# Mutating a nanobody against an acidic leucine-rich repeat surface

Carboxylates are hard to bury: a binder that strips water from them must offer hydrogen bonds or positive charge in return. That is the problem posed by this site on a leucine-rich repeat protein from Pleionea mediterranea, where acidic strands and loops lie among a few aromatic side chains. All structures and binding effects described here are predicted by computation, and none has been measured.

Target sequence: MAALNSSVMNEIILKDAKDNDFLELAGKAIGKISTDGSNAGITDAALAVVSQIVGLQELDLEWADRITDTGLGYLSDARSLRYLDISFCKGLTSAGIDKLKSKRPDLEIES

Starting nanobody (VHH): QVQLVESGGGLVQAGDSLRLSCAASGLSIEYYRMGWFRQAPGREREFVASISWSGVTFYGTDSVKGRFAISRDNAKNTMYLQMNSLKPEDTAVYYCAAKELLRFSGGYGYWGQGTQVTVSS

The predicted pose of the binder on its target:
């Protein structure tokens, strides 16, 4: 269930986030997405949409156990993204994380 | 100024229980991800448990999850770690830490000084 901080849609706070929460944000101007870490409902499908969220700078995917290196790679297209938290994401490897870092040296990644 | 102060550590025997406390000032713990970490001599600091701003809990290993329970009391601004069935390998300095919601510099930004837990066989 999403908890929306609606100050010009600058920040959204997601509780028990699912792929559909991200699909509904495509084309919307959201600068920050915070989560509560209950992120097992997030898959690579959500990550494919992230580049369509206008102006997204900060994304919290902590404990998103079902995302993979493939989905992580989609984030290279999220050009406004400056900070990404993928701590404790069991489906990611150091190789996938390093690949994103090389494509996006401007992106601060917490892993 | 933010302060996190751990207490409740000590010397116990294998099989015993301990309850650690982390009293916070300068922040309201209900708006932070609060966590416990531990560090044994010669080892890297490891994640033990955390509790999110919404009250969701996480544990570092299955062994910890079956024996340890993180909780908080927002009215007292205090986080707890209940440690049951303690083993010698749980011997470490235990630290509480606080993580702000999304930042450009990630990770836990506030740390306590630690409390020693020693479990004798």
């Amino acid at each position: 269930m999403a908890a929306l901080n609606s100050s010009v849609m600058n920040e959204i706070i997601l509780k028990d986030a699912k792929d559909n929460d991200f699909l509904e944000l495509a084309g919307k101007a959201i600068g920050k997405i915070s989560t509560d870490g209950s992120n097992a409902g997030i898959t690579d499908a959500a990550l494919a949409v992230v580049s369509q969220i206008v102006g997204l700078q900060e994304l919290d995917l902590e404990w998103a156990d079902r995302i993979t290196d493939t989905g992580l790679g989609y984030l290279s297209d999220a050009r406004s993204l400056r900070y990404l938290d993928i701590s404790f994401c069991k489906g990611l490897t150091s190789a996938g994380i390093d690949k994103l870092k090389s494509k996006r040296p401007d992106l601060e990644i917490e892993s | 100024q933010v302060q996190l102060v751990e207490s409740g550590g000590g010397l116990v025997q294998a099989g015993d229980s301990l309850r650690l406390s982390c009293a916070a000032s300068g922040l309201s713990i209900e708006y932070y991800r609060m966590g416990w970490f531990r560090q044994a001599p010669g080892r890297e600091r490891e994640f033990v448990a955390s509790i999110s701003w919404s009250g969701v809990t996480f544990y570092g290993t299955d062994s910890v999850k079956g024996r340890f329970a993180i909780s908080r009391d927002n009215a007292k601004n205090t986080m707890y770690l209940q440690m049951n069935s303690l083993k010698p390998e749980d011997t470490a300095v235990y630290y509480c830490a606080a993580k702000e919601l999304l930042r450009f510099s990630g990770g836990y930004g506030y740390w306590g000084q630690g409390t020693q837990v020693t479990v004798s066989s």

Residues are numbered sequentially along each chain, without an antibody numbering scheme. Initially, the binder's CDR2 meets the target loop around Asp36, framework Phe47 rests against target Trp63 and Phe88, and CDR3 crosses the strands. Each variant mutates the current lead, beginning with this design, and is compared with it.

## Variant 1

The mutations are p.Ser54Gln, p.Phe58Trp and p.Leu102Val. In CDR2, Ser54 hydrogen-bonds to target Asp36, and Phe58 lies against target Gly37 and Trp63. In CDR3, Leu102 covers target residues including Lys32, Glu58 and Tyr83.

The variant scores far below the starting design, and no reliable binding pose emerges. The larger CDR2 side chains may crowd the target loop, but the individual effects cannot be separated.

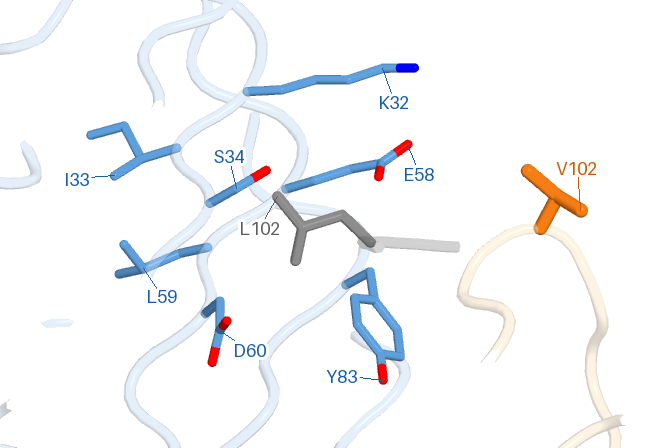
The p.Leu102Val mutation laid onto the earlier design's pose near target Lys32, Glu58 and Tyr83, with the old side chain gray, the new one orange and target residues blue. The close-ups each come from a single predicted structure, whose polar contacts are dashed; a bond that most other predictions lack is treated as absent in the text.

## Variant 2

This variant combines p.Arg33Lys, p.Phe58His and p.Ser105Ala. CDR1 Arg33 forms a salt bridge with target Glu62 and hydrogen-bonds to the Asp36 backbone. Phe58 contacts target Gly37 and Trp63, while CDR3 Ser105 only grazes the target.

Predicted affinity rises, and all three mutations enter the current lead. Lys33 keeps the Glu62 bridge, though binder Lys99 loses its own, and Ala105 stays peripheral. His58 preserves the ring contacts while adding hydrogen bonds to Trp63 and the Gly37 backbone, a plausible but unisolated source of the gain.

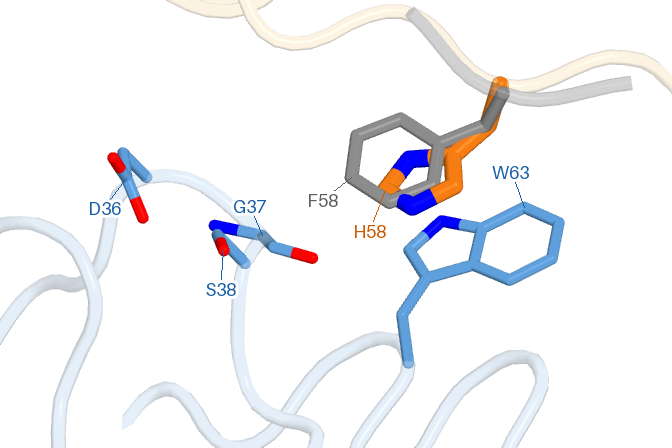
The p.Phe58His mutation beside target Gly37, Ser38 and Trp63.

## Variant 3

CDR3 receives p.Arg103Tyr and p.Gly106Val. Arg103 brushes target Glu58, and Gly106 lightly touches target Tyr83 and Glu108.

The pair is predicted to be strongly harmful. Tyr103 makes a backbone hydrogen bond to target Lys32, and Val106 presses against Tyr83, Glu108 and Glu110. However, the pose shifts, and binder Ser52 and Trp53 lose hydrogen bonds to the target's Asp36 and Thr35 backbone. The new CDR3 contacts seem to come at CDR2's expense.

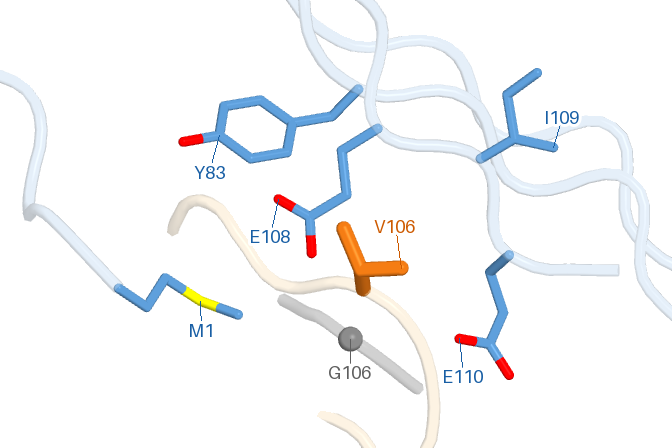
The p.Gly106Val mutation with target Tyr83, Glu108 and Glu110.

## Variant 4

Tyrosine enters twice, through p.His58Tyr and p.Lys99Tyr. His58 hydrogen-bonds to target Gly37 and Trp63, and CDR3 Lys99 pairs with target Asp85.

Predicted affinity falls sharply, leaving no trustworthy pose. Tyrosine cannot supply the charge of Lys99 and may be too long for the His58 site; either could explain the loss.

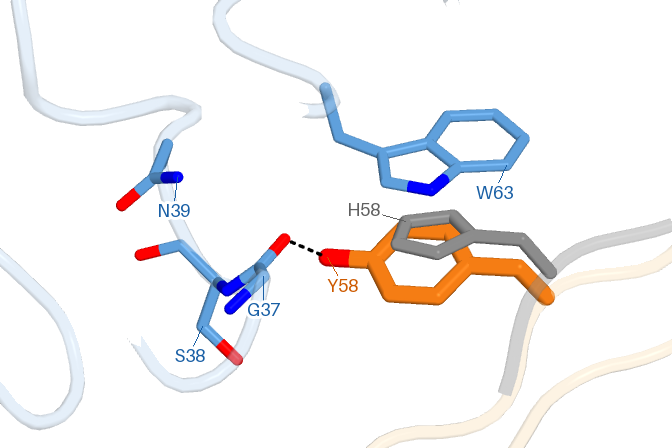
The p.His58Tyr mutation near target Gly37, Ser38 and Trp63.

## Variant 5

The CDR3 mutations are p.Leu102Ser and p.Gly107Lys. In the current lead, Leu102 contacts target Glu11, Ile13 and Lys32, with a backbone hydrogen bond to the last. Gly107 skims target Tyr83 and Glu110.

This variant scores above the current lead and replaces it. Ser102 makes no lasting contact, and Lys107 only grazes Glu110. Binder Lys99 regains its bridge to target Glu62, while Trp53 loses its hydrogen bond to target Thr35. Added positive charge may suit the acidic surface, but the contacts explain the gain only partly.

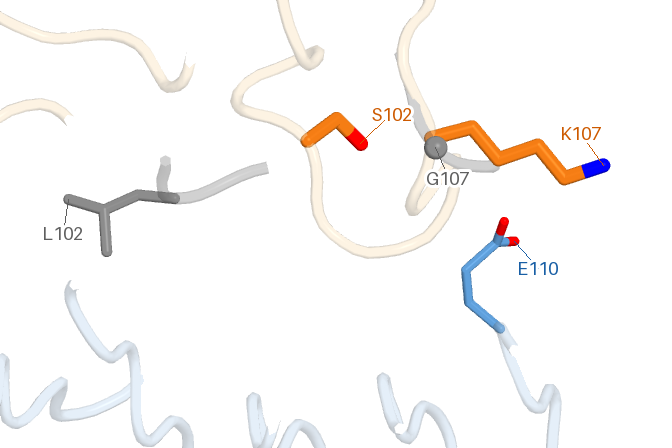
The p.Leu102Ser and p.Gly107Lys mutations with target Glu110, the earlier binder laid onto the variant's pose.

## Variant 6

Here p.His58Pro accompanies p.Gly106Ser. His58 hydrogen-bonds to the target's Gly37 backbone and lies against Trp63, while the Gly106 backbone bonds to target Tyr83.

The result scores far below the current lead, with no dependable pose. Proline removes the imidazole and constrains the backbone, making it the likelier cause, though Ser106 may contribute.

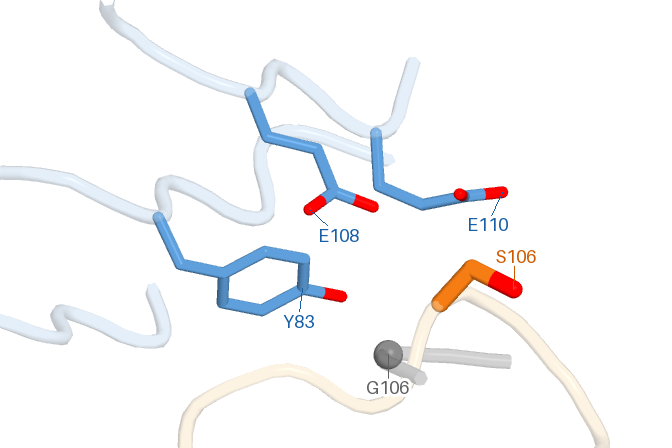
The p.Gly106Ser mutation near target Tyr83, Glu108 and Glu110.

## Variant 7

This variant carries p.Ser52Arg, p.Ser54Thr and p.Phe104Met. Both CDR2 serines hydrogen-bond to target Asp36, Ser52 through that residue's backbone. CDR3 Phe104 is at the fringe of target Gln57, Glu58 and Glu108.

Predicted affinity drops steeply, and the binder cannot be placed with confidence. Although arginine complements an acidic surface, it may be too large for the space Ser52 occupies.

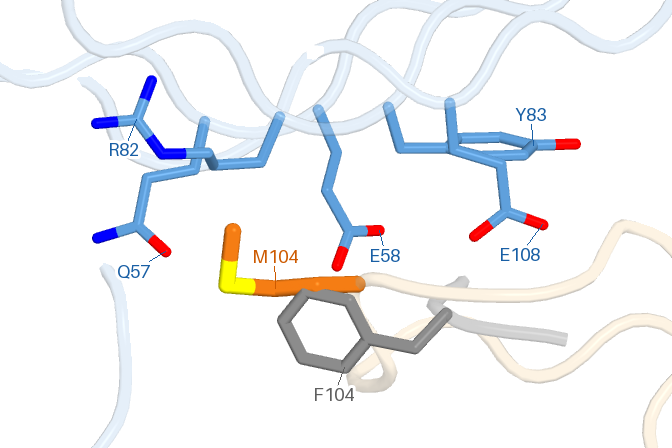
The p.Phe104Met mutation near target Gln57, Glu58 and Glu108.

## Variant 8

CDR2 takes p.Val56Gly and p.His58Arg. Val56 rests against target Ser38, and His58 against target Gly37 and Trp63.

Together they are predicted to be very harmful, and the binding mode is uncertain. Losing the valine contact and the histidine ring together plausibly loosens the hold on this loop.

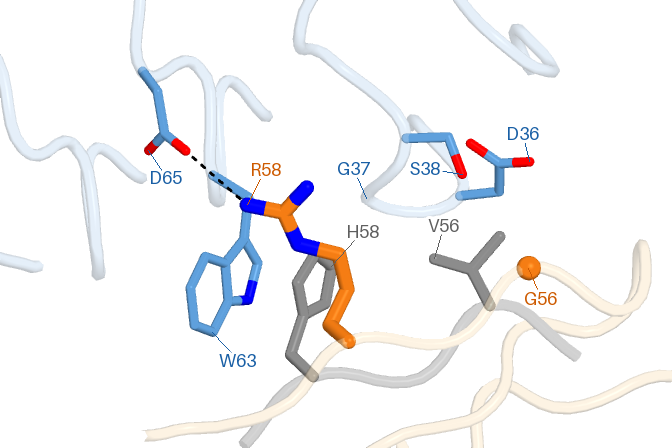
The p.His58Arg and p.Val56Gly mutations around target Gly37, Ser38 and Trp63.

## Variant 9

The mutations are p.Ser54Thr and p.Phe104Trp. Ser54 hydrogen-bonds to target Asp36, and Phe104 has only glancing contacts near target Glu58.

The variant scores below the current lead. Thr54 keeps the hydrogen bond, and Trp104 remains marginal, so the contacts do not explain the decline.

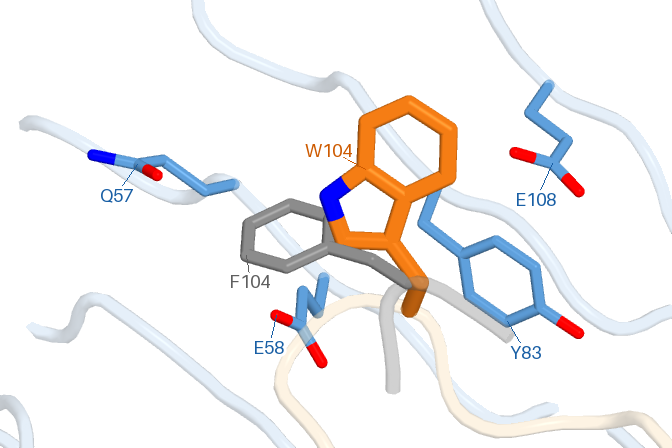
The p.Phe104Trp mutation near target Glu58, Tyr83 and Glu108.

## Variant 10

CDR3 receives p.Arg103Lys and p.Gly106Asn. Arg103 lies against target Glu58, close to the like charge of target Lys32. Gly106 makes its backbone hydrogen bond to target Tyr83.

The pair is predicted to be harmless, scoring about level with the current lead, which stays. Lys103 only brushes Glu58, while Asn106 keeps the backbone bond and leans on Tyr83. Glycine therefore appears dispensable at 106, at least alongside Lys103.

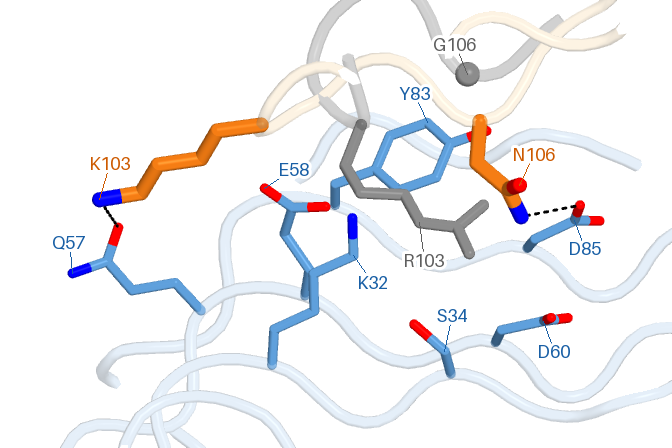
The p.Arg103Lys and p.Gly106Asn mutations with target Lys32, Glu58 and Tyr83.

## Variant 11

This variant joins p.Ser52Leu, p.Tyr59Arg and p.Lys99Asn. Ser52 bonds to the target's Asp36 backbone, CDR2 Tyr59 grazes target Trp63, and Lys99 bridges target Glu62 and Asp85.

Predicted affinity falls a long way, and the pose moves. Leu52 touches Asp36 without the hydrogen bond, Arg59 stays peripheral, and Asn99 has no persistent contact. Binder His58 also loses its bond to target Gly37. Removing polar partners from an acidic site is the likely cost.

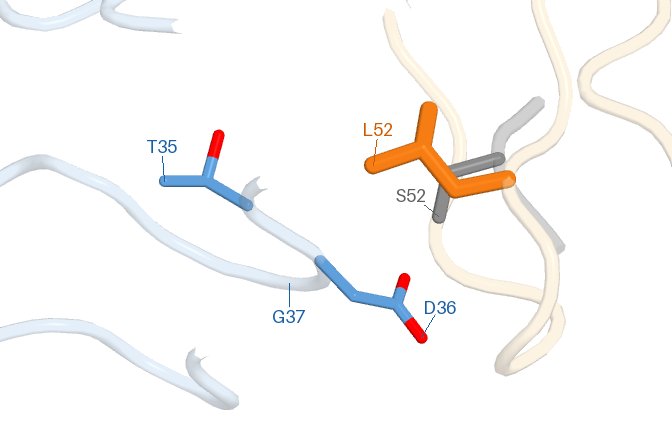
The p.Ser52Leu mutation beside target Thr35, Asp36 and Gly37.

## Variant 12

The mutations are p.Trp53Tyr, p.Gly106His and p.Lys107Arg. CDR2 Trp53 spans target Ile13, Lys15 and Asp36. Gly106 bonds to target Tyr83, and Lys107 skims target Glu110.

This combination scores below the current lead. His106 gains a hydrogen bond to target Glu58, and Arg107 a salt bridge to Glu108. However, Tyr53 no longer reaches Lys15, and binder His58 loses some contact with target Gly37. The CDR2 losses may outweigh the CDR3 gains.

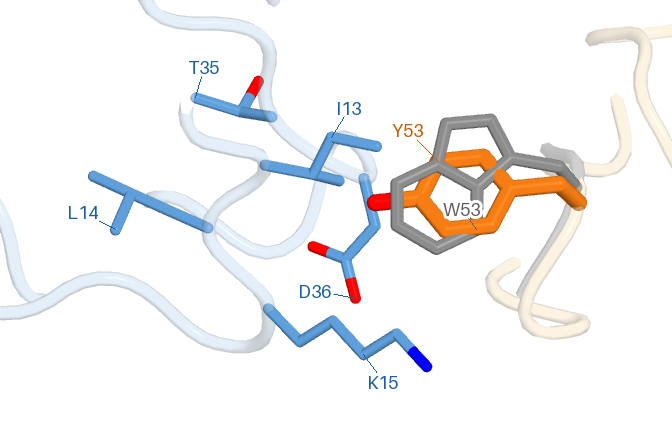
The p.Trp53Tyr mutation with target Ile13, Lys15 and Asp36.

## Variant 13

Arginine enters through p.Lys33Arg and p.His58Arg. Lys33 now bridges target Asp60 and Glu62 and bonds to the Thr35 backbone. His58 contacts target Gly37 and Trp63.

The variant scores far below the current lead. Arg33 keeps Glu62 but loses Asp60, and its backbone partner becomes Asp36. Arg58 retains the Gly37 hydrogen bond and Trp63 contact but fits less closely against Gly37. Lysine's compact ammonium group may sit between the carboxylates better than a guanidinium.

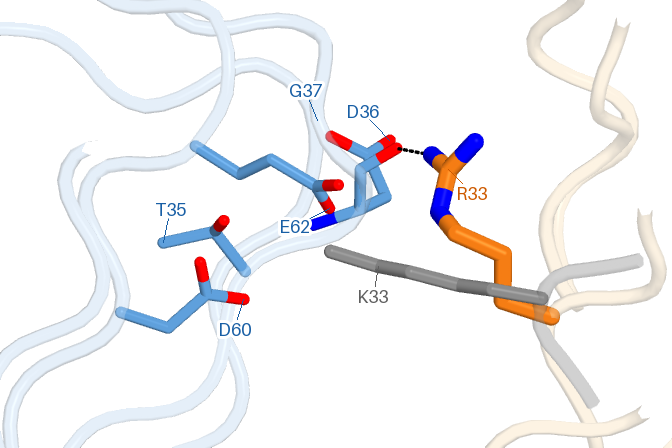
The p.Lys33Arg mutation with target Thr35, Asp36, Asp60 and Glu62.

## Variant 14

This variant carries p.Trp53Leu, p.Ser54Lys and p.Lys107Asn. Trp53 covers target Ile13, Lys15 and Asp36, Ser54 bonds to Asp36, and Lys107 sits at the edge of target Glu110.

The set is predicted to be severely harmful, and no credible pose remains. Giving up both the broad indole and the short hydroxyl side chain probably weakens the fit around Asp36, though the lost charge at 107 may also matter.

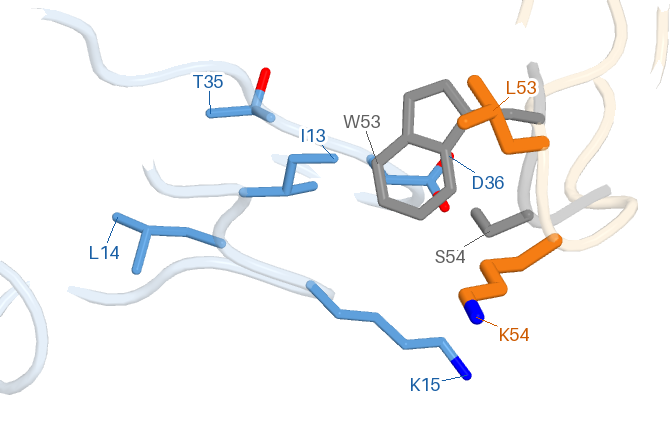
The p.Trp53Leu and p.Ser54Lys mutations near target Ile13, Lys15 and Asp36.

## Variant 15

Here p.Ser52Asn is paired with p.Lys107Gly. Ser52 hydrogen-bonds to the target's Asp36 backbone, while Lys107 has only slight contact with target Glu110.

Predicted affinity falls markedly. Asn52 and Gly107 reproduce those contacts, but binder Lys99 loses its bridge to target Glu62. That bridge returned when Lys107 arrived, hinting at an indirect role, although Asn52 could equally be responsible.

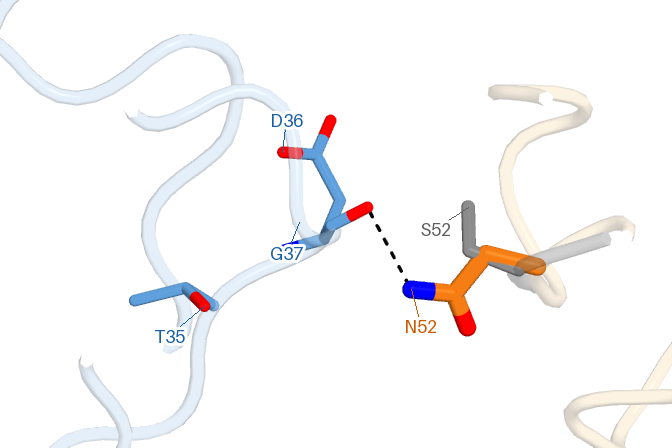
The p.Ser52Asn mutation beside target Thr35, Asp36 and Gly37.

## Variant 16

CDR2 receives p.Trp53Pro and p.Val56Gly. Trp53 lies across target Ile13, Lys15 and Asp36, and Val56 meets target Ser38.

The variant lands far below the current lead. Pro53 touches only Asp36, Gly56 makes no stable contact, and binder Ser52 and His58 lose their hydrogen bonds to the target backbone. Binder Leu101 reaches target Ile13, Ser34 and Asp36, apparently without making up for the disrupted CDR2.

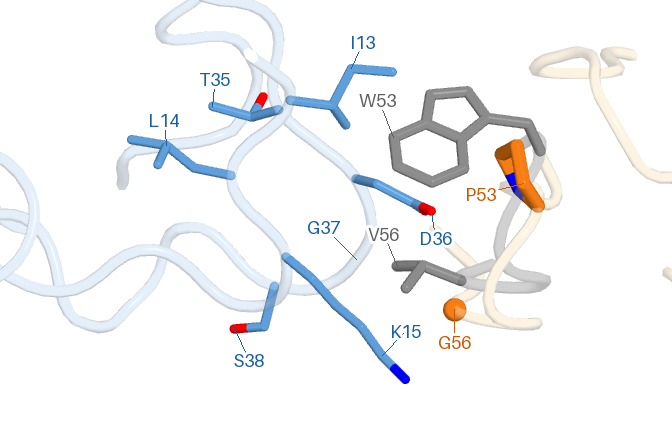
The p.Trp53Pro and p.Val56Gly mutations with target Ile13, Lys15, Asp36 and Ser38.

## Variant 17

Two reversions, p.Lys33Arg and p.His58Phe, accompany p.Val56Ile. Lys33 bridges target Asp60 and Glu62, Val56 contacts target Ser38, and His58 bonds to target Gly37.

Predicted affinity falls substantially. Arg33 again misses Asp60, and Ile56 leaves Ser38, merely brushing Asp36. Phe58 lies against Gly37 and Trp63 but cannot supply the hydrogen bond. These losses fit the view that Lys33 and His58 contribute through their polar contacts.

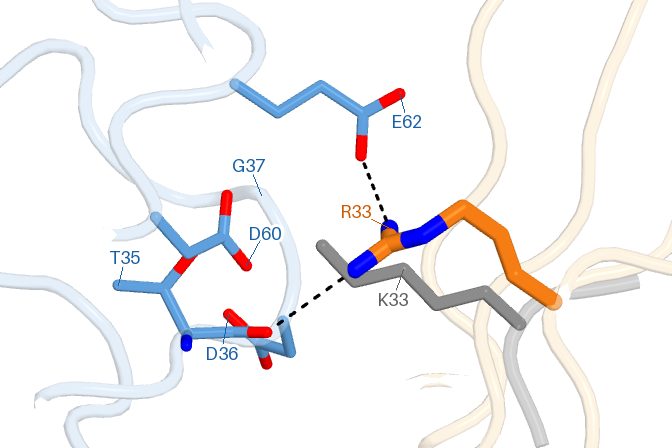
The p.Lys33Arg mutation near target Asp36, Asp60 and Glu62.

## Variant 18

The mutations are p.Ser28Thr and p.His58Arg. CDR1 Ser28 has no regular target contact, while His58 sits against target Gly37 and Trp63.

The variant scores below the current lead, despite a new salt bridge from binder Lys107 to target Glu108. Thr28 stays out of contact, and Arg58 keeps the Gly37 hydrogen bond but again fits less snugly there, making it the likelier cause. The larger fall in variant 13 suggests that Arg33 carries a cost of its own.

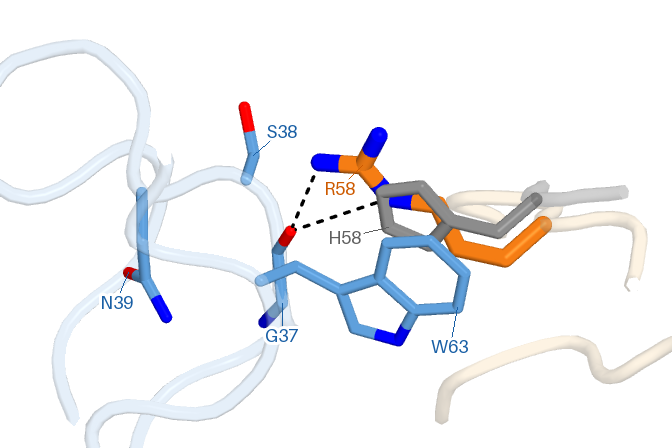
The p.His58Arg mutation beside target Gly37, Ser38 and Trp63.

## What this target wants from a binder

The best design is variant 5, carrying p.Arg33Lys, p.Phe58His, p.Leu102Ser, p.Ser105Ala and p.Gly107Lys. It scores far above the start, and its predicted interface is moderately confident.

Final sequence: QVQLVESGGGLVQAGDSLRLSCAASGLSIEYYKMGWFRQAPGREREFVASISWSGVTHYGTDSVKGRFAISRDNAKNTMYLQMNSLKPEDTAVYYCAAKELSRFAGKYGYWGQGTQVTVSS

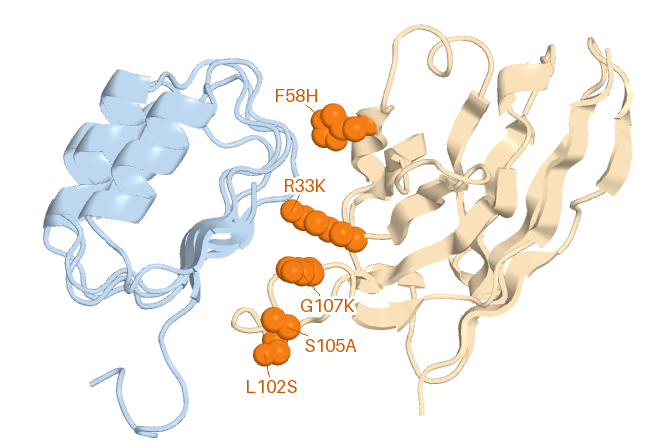
The whole final complex, with the target pale blue, the binder pale orange and side chains that differ from the start as orange spheres.

Because mutations come in groups, individual preferences remain inferences. The predictions favor lysines at binder positions 33 and 99, pairing with the target's Asp60, Glu62 and Asp85. Around the target loop from Asp36 to Ser38, they favor small hydroxyl side chains at Ser52 and Ser54, a compact hydrophobe at Val56, and a ring that can hydrogen-bond at His58. Trp53 supplies broad coverage of target Ile13 and Lys15, while Phe47, never mutated, meets target Trp63 and Phe88.

The outer part of CDR3 appears more tolerant, accepting Ser102, Lys107 and the Lys103–Asn106 pair. The predictions argue against enlarging the CDR2 serines, shrinking Trp53 or Val56, replacing His58, neutralizing Lys99 or returning to arginine at 33. They also disfavor new CDR3 contacts gained at the expense of CDR2's fit around target Asp36.